The target was a DUF6886 family protein from Phenylobacterium: MRPRLFHVSEDSTIARFEPRPVPSPDSGIAGLAVWAVAESYLPNYLLPRDCPRVCFRAGPNTSRLDRDRFLGAADRIVAFEAAWLDRVRAVKLALYGMPGDVFEEVLPHAGYWISRRTLEPSGVGIVDDALSTIVMSGTEVRILQDFWTLSDAVAASTMQFSIIRKRGAQSRRG

The starting design was a 63-residue minibinder: MKLTDEELKEKISDLIDEILDIDKEQGNWPIIAMYVQQKNYKKALKLAKQLKKEVKEWKKEKQ

In silico complex, binder last:
């Protein structure tokens, strides 16, 4: 089974993807790869590159209590701070379709795929309305006054999550 | 001088941000984040430091 695979970038001019460093978990030896994400994880990437985000969904180890506490009726959450709303509304993102037959899945619970080849995308589209694109994927958007309350709670939970760009979030509230 | 789990998580997060600043098309942070989610902070920190070094070297070579 091969999902549709994508590479998201603010750079709409990429003609070729060259392999770039990948951490090697066992040997410390660098690998080189081109990355792509499976379509079901694409909403995690449909924000400005520097935008702090808390993304989560139920995974294999997610308790029923945490699922009920964090998701309610939603299947997936993407959350960011209100201070980023104007930038999220303004961002243009290039959505590169990636040739799935040369990729291998390396992190199923992150929808993360790699290829060791230099390759050309199979197509490119522009996302002009990131919020609508995220919502239409079946993902709930949460616009937060405080990044840290949700981030800390999710990170301590059994949810399957991705939290990135914390340095760009507003300071913790005392 | 031993870092707490919270300090380790913050250091790893900062390294991932630095890597992403060096290489705008870098997408290999989920591998490191997997170890953070498993609470294997020593492995995640080691990999983040190594990835930063390799990304910096790779970027220089392309110039």
């Amino acid at each position: 089974m091969r999902p549709r695979l994508f590479h998201v970038s603010e750079d709409s001019t990429i003609a070729r993807f060259e392999p770039r460093p990948v951490p090697s978990p066992d040997s410390g030896i660098a690998g080189l790869a081109v990355w792509a994400v499976a379509e079901s994880y694409l909403p995690n990437y449909l924000l400005p590159r520097d935008c702090p985000r808390v993304c989560f969904r139920a995974g294999p180890n997610t308790s029923r209590l945490d699922r009920d506490r964090f998701l309610g009726a939603a299947d997936r959450i993407v959350a960011f701070e209100a201070a980023w709303l104007d930038r999220v509304r303004a961002v243009k993102l290039a959505l590169y379709g990636m040739p799935g037959d040369v990729f291998e899945e390396v992190l199923p619970h992150a929808g993360y795929w790699i290829s060791r080849r230099t390759l050309e995308p199979s197509g490119v589209g522009i996302v002009d309305d990131a919020l609508s694109t995220i919502v239409m994927s079946g993902t709930e958007v949460r616009i937060l006054q405080d990044f840290w309350t949700l981030s800390d709670a999710v990170a301590a939970s059994t949810m399957q999550f991705s939290i990135i760009r914390k340095r760009g979030a507003q300071s913790r509230r005392g | 001088m031993k870092l707490t789990d919270e300090e380790l998580k913050e250091k790893i997060s900062d390294l991932i941000d630095e890597i992403l600043d060096i290489d705008k098309e870098q997408g290999n942070w989920p591998i490191i984040a997997m170890y953070v989610q498993q609470k294997n902070y020593k492995k995640a920190l080691k990999l983040a430091k190594q990835l930063k070094k390799e990304v910096k070297e790779w970027k220089k070579e392309k110039q």

The binder's first helix lay against the target's I164, R165 and R167, and the following loop reached strand residues H7, S9 and W35. Its second helix covered a largely hydrophobic surface that included the target's Y45, L107, Y112 and F161, while its third followed the proline-rich target loop from P21 to P25. Nothing was tested at the bench, so all structures and effects on binding are a model's predictions.

The first variant carried N28F, W29Y, P30Q and A33T, all in the second helix, and came out ahead of the starting design in the prediction. The binder's N28 had hydrogen-bonded to the target's Y112 and P21 backbone. F28 gave up those bonds and settled among the target's R20, V22, A33, W35 and I114, mostly nonpolar surroundings that suit an aromatic ring. Q30 kept proline's contact with target Y112 and added hydrogen bonds to Y45, Y112 and S162, whose hydroxyls are natural partners for an amide. Y29 held on to target I164 but lost tryptophan's contact with Y45, and T33 only grazed I164. No substitution could be credited alone, and all four passed into the running best.

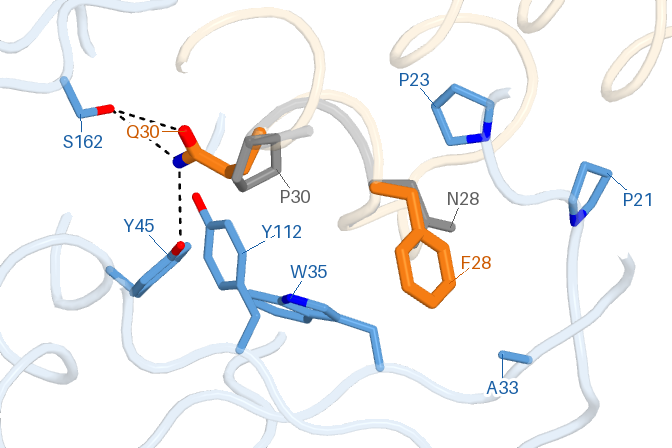
N28F and P30Q near target W35, Y45, Y112 and S162, with old side chains in gray, new ones in orange and target residues in blue. In every panel, a dashed line is a polar contact in that particular model; some don't hold up in repeat predictions, and the text doesn't count them.

Q37Y, also in the second helix, moved the prediction ahead again. Glutamine had rested against the target's Q160 and F161 and hydrogen-bonded to the F161 backbone. Tyrosine kept both neighbors without that bond, so its broad ring may simply have fitted the surface better. Elsewhere, the binder's D17 gained hydrogen bonding to target R165, and the F28 backbone to target Y112. Y37 joined the running best.

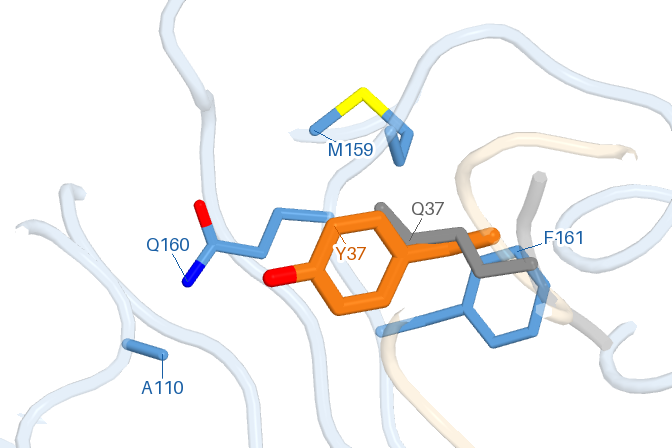
Q37Y beside target M159, Q160 and F161.

With E10D, E25T, G27A and K43R, the next variant fell far behind the running best and could not be placed reliably on the target. The binder's loop residue E25 had hydrogen-bonded to target H7 and S9, and G27, at the start of the second helix, had bonded through its backbone to target Y112. Threonine may have been too short, or alanine too bulky. The conservative changes could also have disturbed E10's salt bridge to target K166 and K43's hold on target D26.

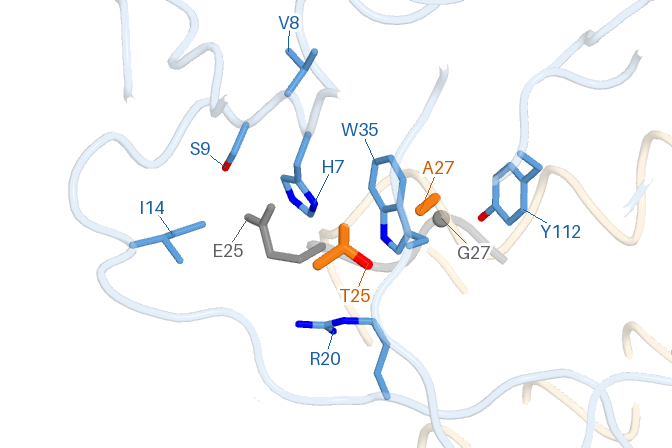
E25T and G27A laid onto the earlier design's pose, near target H7, S9, W35 and Y112.

Y29L alone came out far behind in the prediction. Tyrosine had leaned from the second helix onto the target's I164, whereas leucine found no lasting partner. Since the original tryptophan had also reached I164, the position seemed to need the length or flat face of an aromatic side chain, beyond mere hydrophobicity.

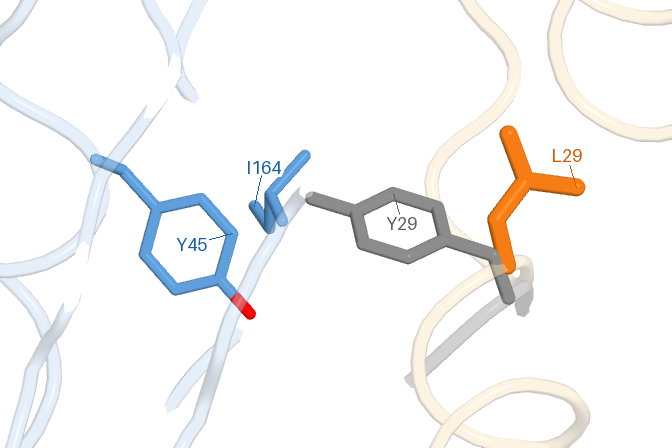
Y29L with target Y45 and I164.

Combining S13E, D14Q, G27I and I31F put the design far behind, with no dependable model of the complex. In the first helix, S13 had touched target K166 and D14 had paired with target R167, a salt bridge that neutral glutamine cannot make. In the second, larger residues at 27 and 31 may have crowded the target's Y112, P23 and L107.

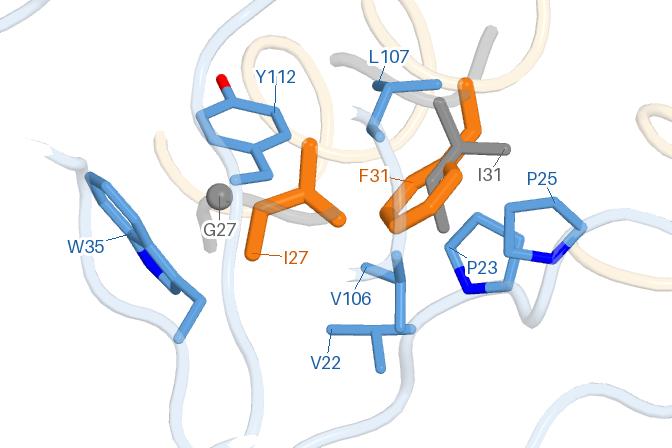
I31F and G27I among target P23, W35, L107 and Y112.

A variant bearing D14G, D21N, E25I and Q50P also trailed by a wide margin, and its placement was uncertain. It removed the acids that had paired with the target's R167 and R165, along with the loop glutamate that had bonded to target H7 and S9. Glycine in the first helix and proline in the third might have weakened the fold as well.

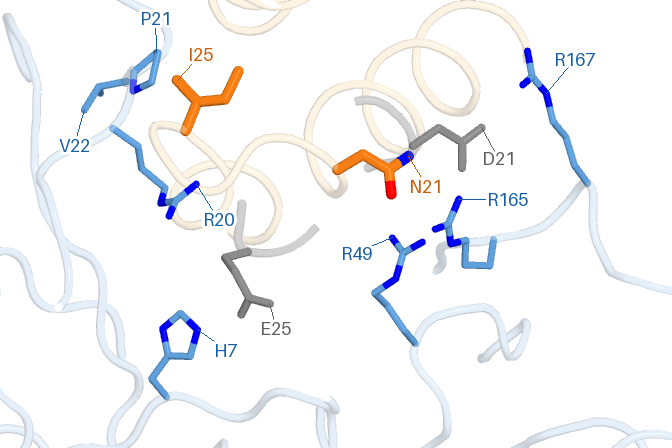
E25I and D21N superimposed on the earlier pose, with target H7, R165 and R167.

E18D, Y37F, Q50L and V55M together landed far behind in the prediction, without a trustworthy pose. The binder's E18 had formed a salt bridge from the first helix to target R167, and Y37 had lain against target Q160 and F161. In the third helix, V55 had touched target P21, while Q50 only skimmed the same loop. These mostly mild changes offered no clear explanation for so large a drop.

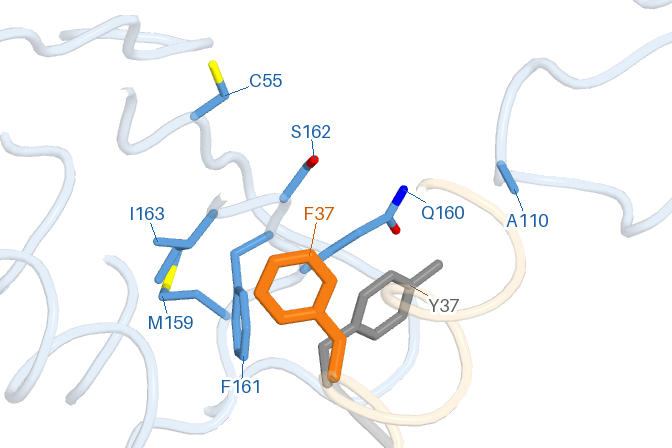
Y37F placed on the earlier pose, beside target Q160 and F161.

The prediction for D17P, D21E, K46R and L47F was far behind the running best, and the binding arrangement was unresolved. The binder's D17 had hydrogen-bonded along the target backbone from R165 to R167. Proline lacks both its carboxylate and its backbone NH, and tends to kink a helix, making it a plausible culprit. However, the other substitutions also altered residues in contact with the target, at R165 and around D26.

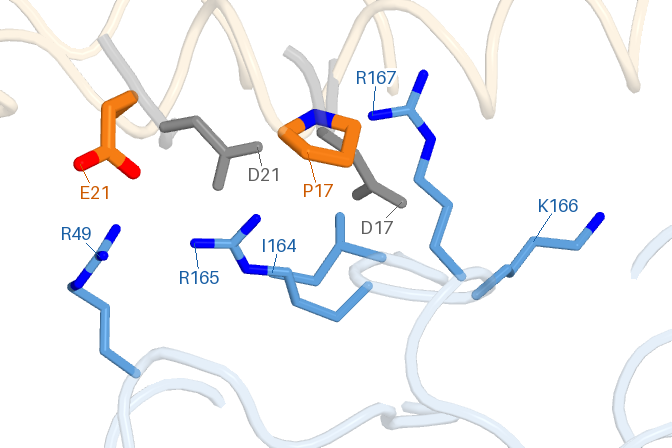
D17P and D21E overlaid on the earlier pose, next to target R165, K166 and R167.

Next came D17Y, L51M, E54W and W58A, which finished far behind and yielded no convincing complex. Besides removing the acid at binder position 17, this set remodeled the third-helix face that had covered the target's R20 to P23. Tryptophan stacks well against proline and arginine, and alanine probably could not replace W58 against target P21 and R20.

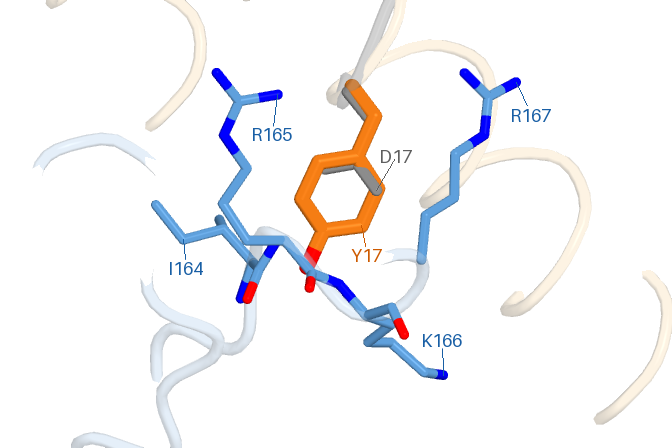
D17Y set on the earlier pose, alongside target I164 to R167.

The variant with E25R, Q26K, Y37F and K62R came out far behind too, its position on the target unsettled. In the binder's loop, E25 had bonded to target H7 and S9, and Q26 to the target's P21 backbone. Making both positive near target R20 may have caused repulsion, though the gentler changes at 37 and 62 could not be cleared of blame.

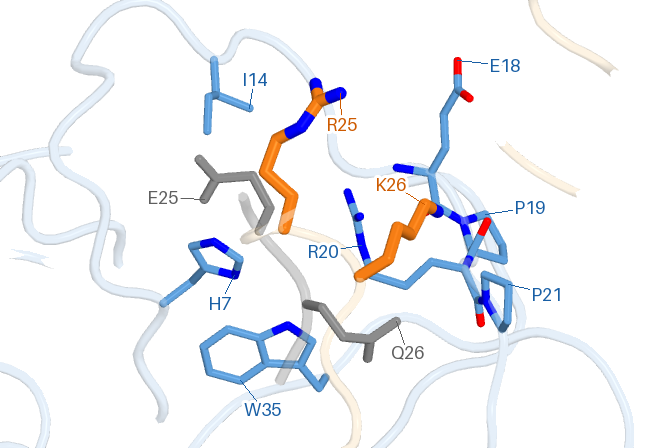
E25R and Q26K mapped onto the earlier pose, near target H7, R20 and P21.

E10M, K39D, Q50E and K62L left the design far behind in the prediction. The binder's M10 still touched target K166 but could not form a salt bridge, and L62 lost the pairing with target E18. In the loop after the second helix, K39 had hydrogen-bonded to the backbone of target A155 and S157, whereas aspartate made no persistent contact. A new hydrogen bond from E50 to target S24 evidently did not compensate.

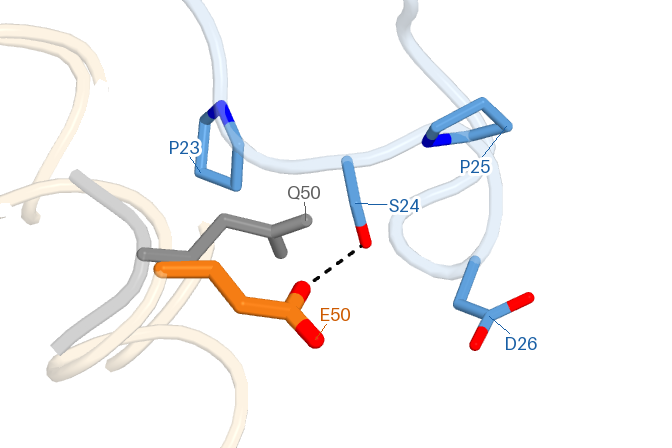
Q50E beside target P23, S24, P25 and D26.

Introducing D14W, E25W, G27W and K46Y sent the prediction far behind, with no credible docked structure. Bulky rings replaced the binder's salt-bridge partners for target R167 and D26. Tryptophans at 25 and 27 were probably also hard to accommodate where the binder's backbone had bonded to target W35 and Y112.

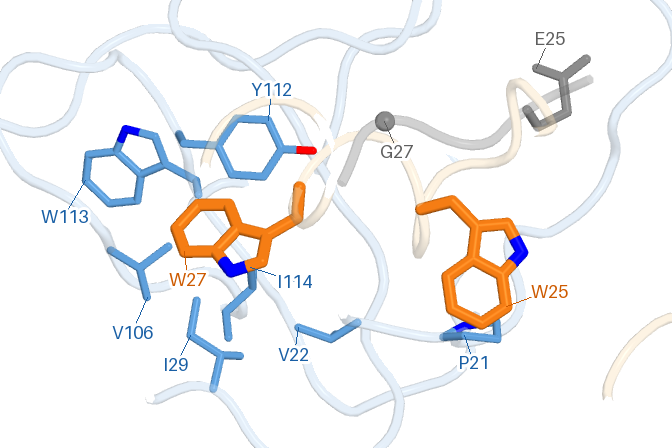
G27W and E25W laid over the earlier pose, with target P21, V22, Y112 and I114.

Another variant combined L20R, D23P, K43S and K46Y and ended far behind, with its contacts too uncertain to read. The binder's L20, in the first helix, had rested on target R165, where arginine would bring like charges together. Loop residue D23 had paired with target R20, and the third-helix lysines had held target D26, so a poorer charge match was a reasonable suspicion.

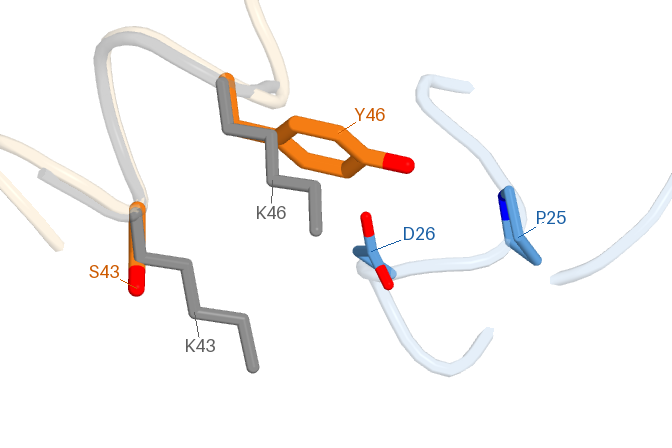
K46Y and K43S on the earlier pose, next to target P25 and D26.

On its own, K39M dropped far behind the running best in the prediction. Methionine resembles lysine in shape but lacks the ammonium group that donates hydrogen bonds to backbone carbonyls. The binder loop's bonds to target A155 and S157 vanished, as did the F28 backbone bond to target Y112. Aspartate had lost the same loop contacts, suggesting that position 39 needed a donor.

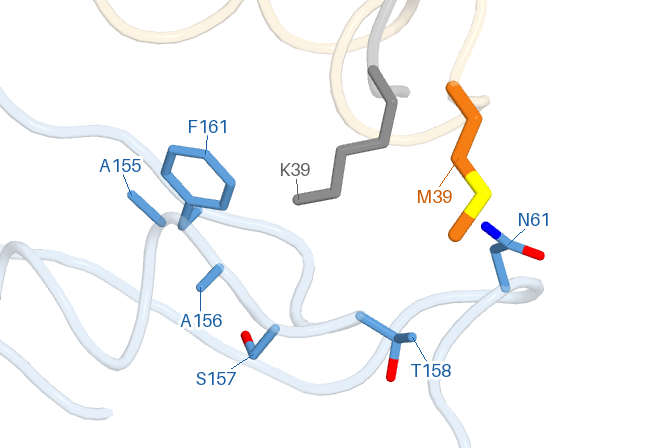
K39M near target A155, A156 and S157.

For E10H, D14E, G27L and Y41A, the result was again far behind, and no pose could be trusted. The first-helix substitutions altered the partners of target K166 and R167, while Y41, in the third helix, had only brushed target A155. Leucine at 27 may have obstructed the approach to target Y112, as suspected for other replacements of this glycine.

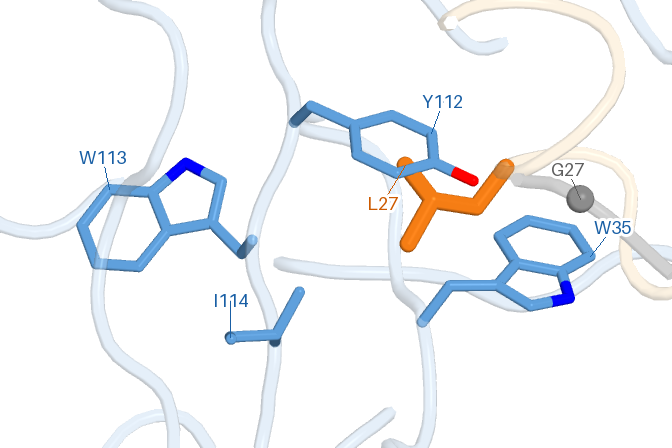
G27L superimposed on the earlier pose, among target W35, Y112 and I114.

The set D17E, E25Q, M34F and L47V came out behind in the prediction. The binder's Q25 kept its backbone bond to target W35 but left H7 and S9 for R20. E17 formed salt bridges with target R165 and R167, while the binder's D21 lost its own to R165. In the second helix, F34 added target H109 to its contact with L107, and in the third, the smaller V47 kept target P23 but lost D26 and S27. The losses apparently outweighed the gains.

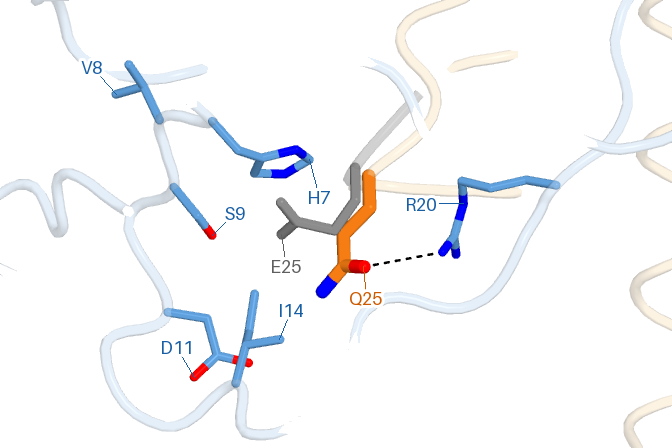
E25Q with target H7, S9 and R20.

The best design overall carried N28F, W29Y, P30Q, A33T and Q37Y. It came out far ahead of the start in the prediction, with a confidently modelled interface.

Its sequence was: MKLTDEELKEKISDLIDEILDIDKEQGFYQIITMYVYQKNYKKALKLAKQLKKEVKEWKKEKQ

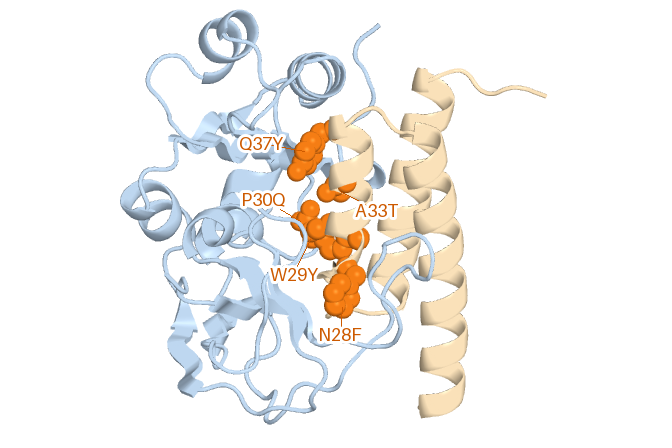
The whole final complex, with the target in pale blue, the binder in pale orange and side chains that differ from the start as orange spheres.

Against this target, the predictions favored an aromatic second helix. Single substitutions supported tyrosine at binder position 37, against target Q160 and F161, and a ring at 29, against target I164. Phenylalanine at 28, by target W35 and I114, and glutamine at 30, bonded to target Y45 and S162, looked well matched but were supported only as part of a group.

Around that core, the favored binder had a lysine at 39 for the target's A155 and S157 backbone, glutamate at 25 for target H7 and S9, and glycine at 27 beside target Y112. Its first helix presented acids to the target's R165 to R167, and its third offered hydrophobic side chains to the proline-rich loop and lysines to target D26. The clearest changes to avoid were leucine at 29 and methionine at 39. More tentatively, since these changes always came with others, the predictions disfavored replacing E25, adding a side chain at 27, stripping acids from the first helix and putting new prolines into the helices.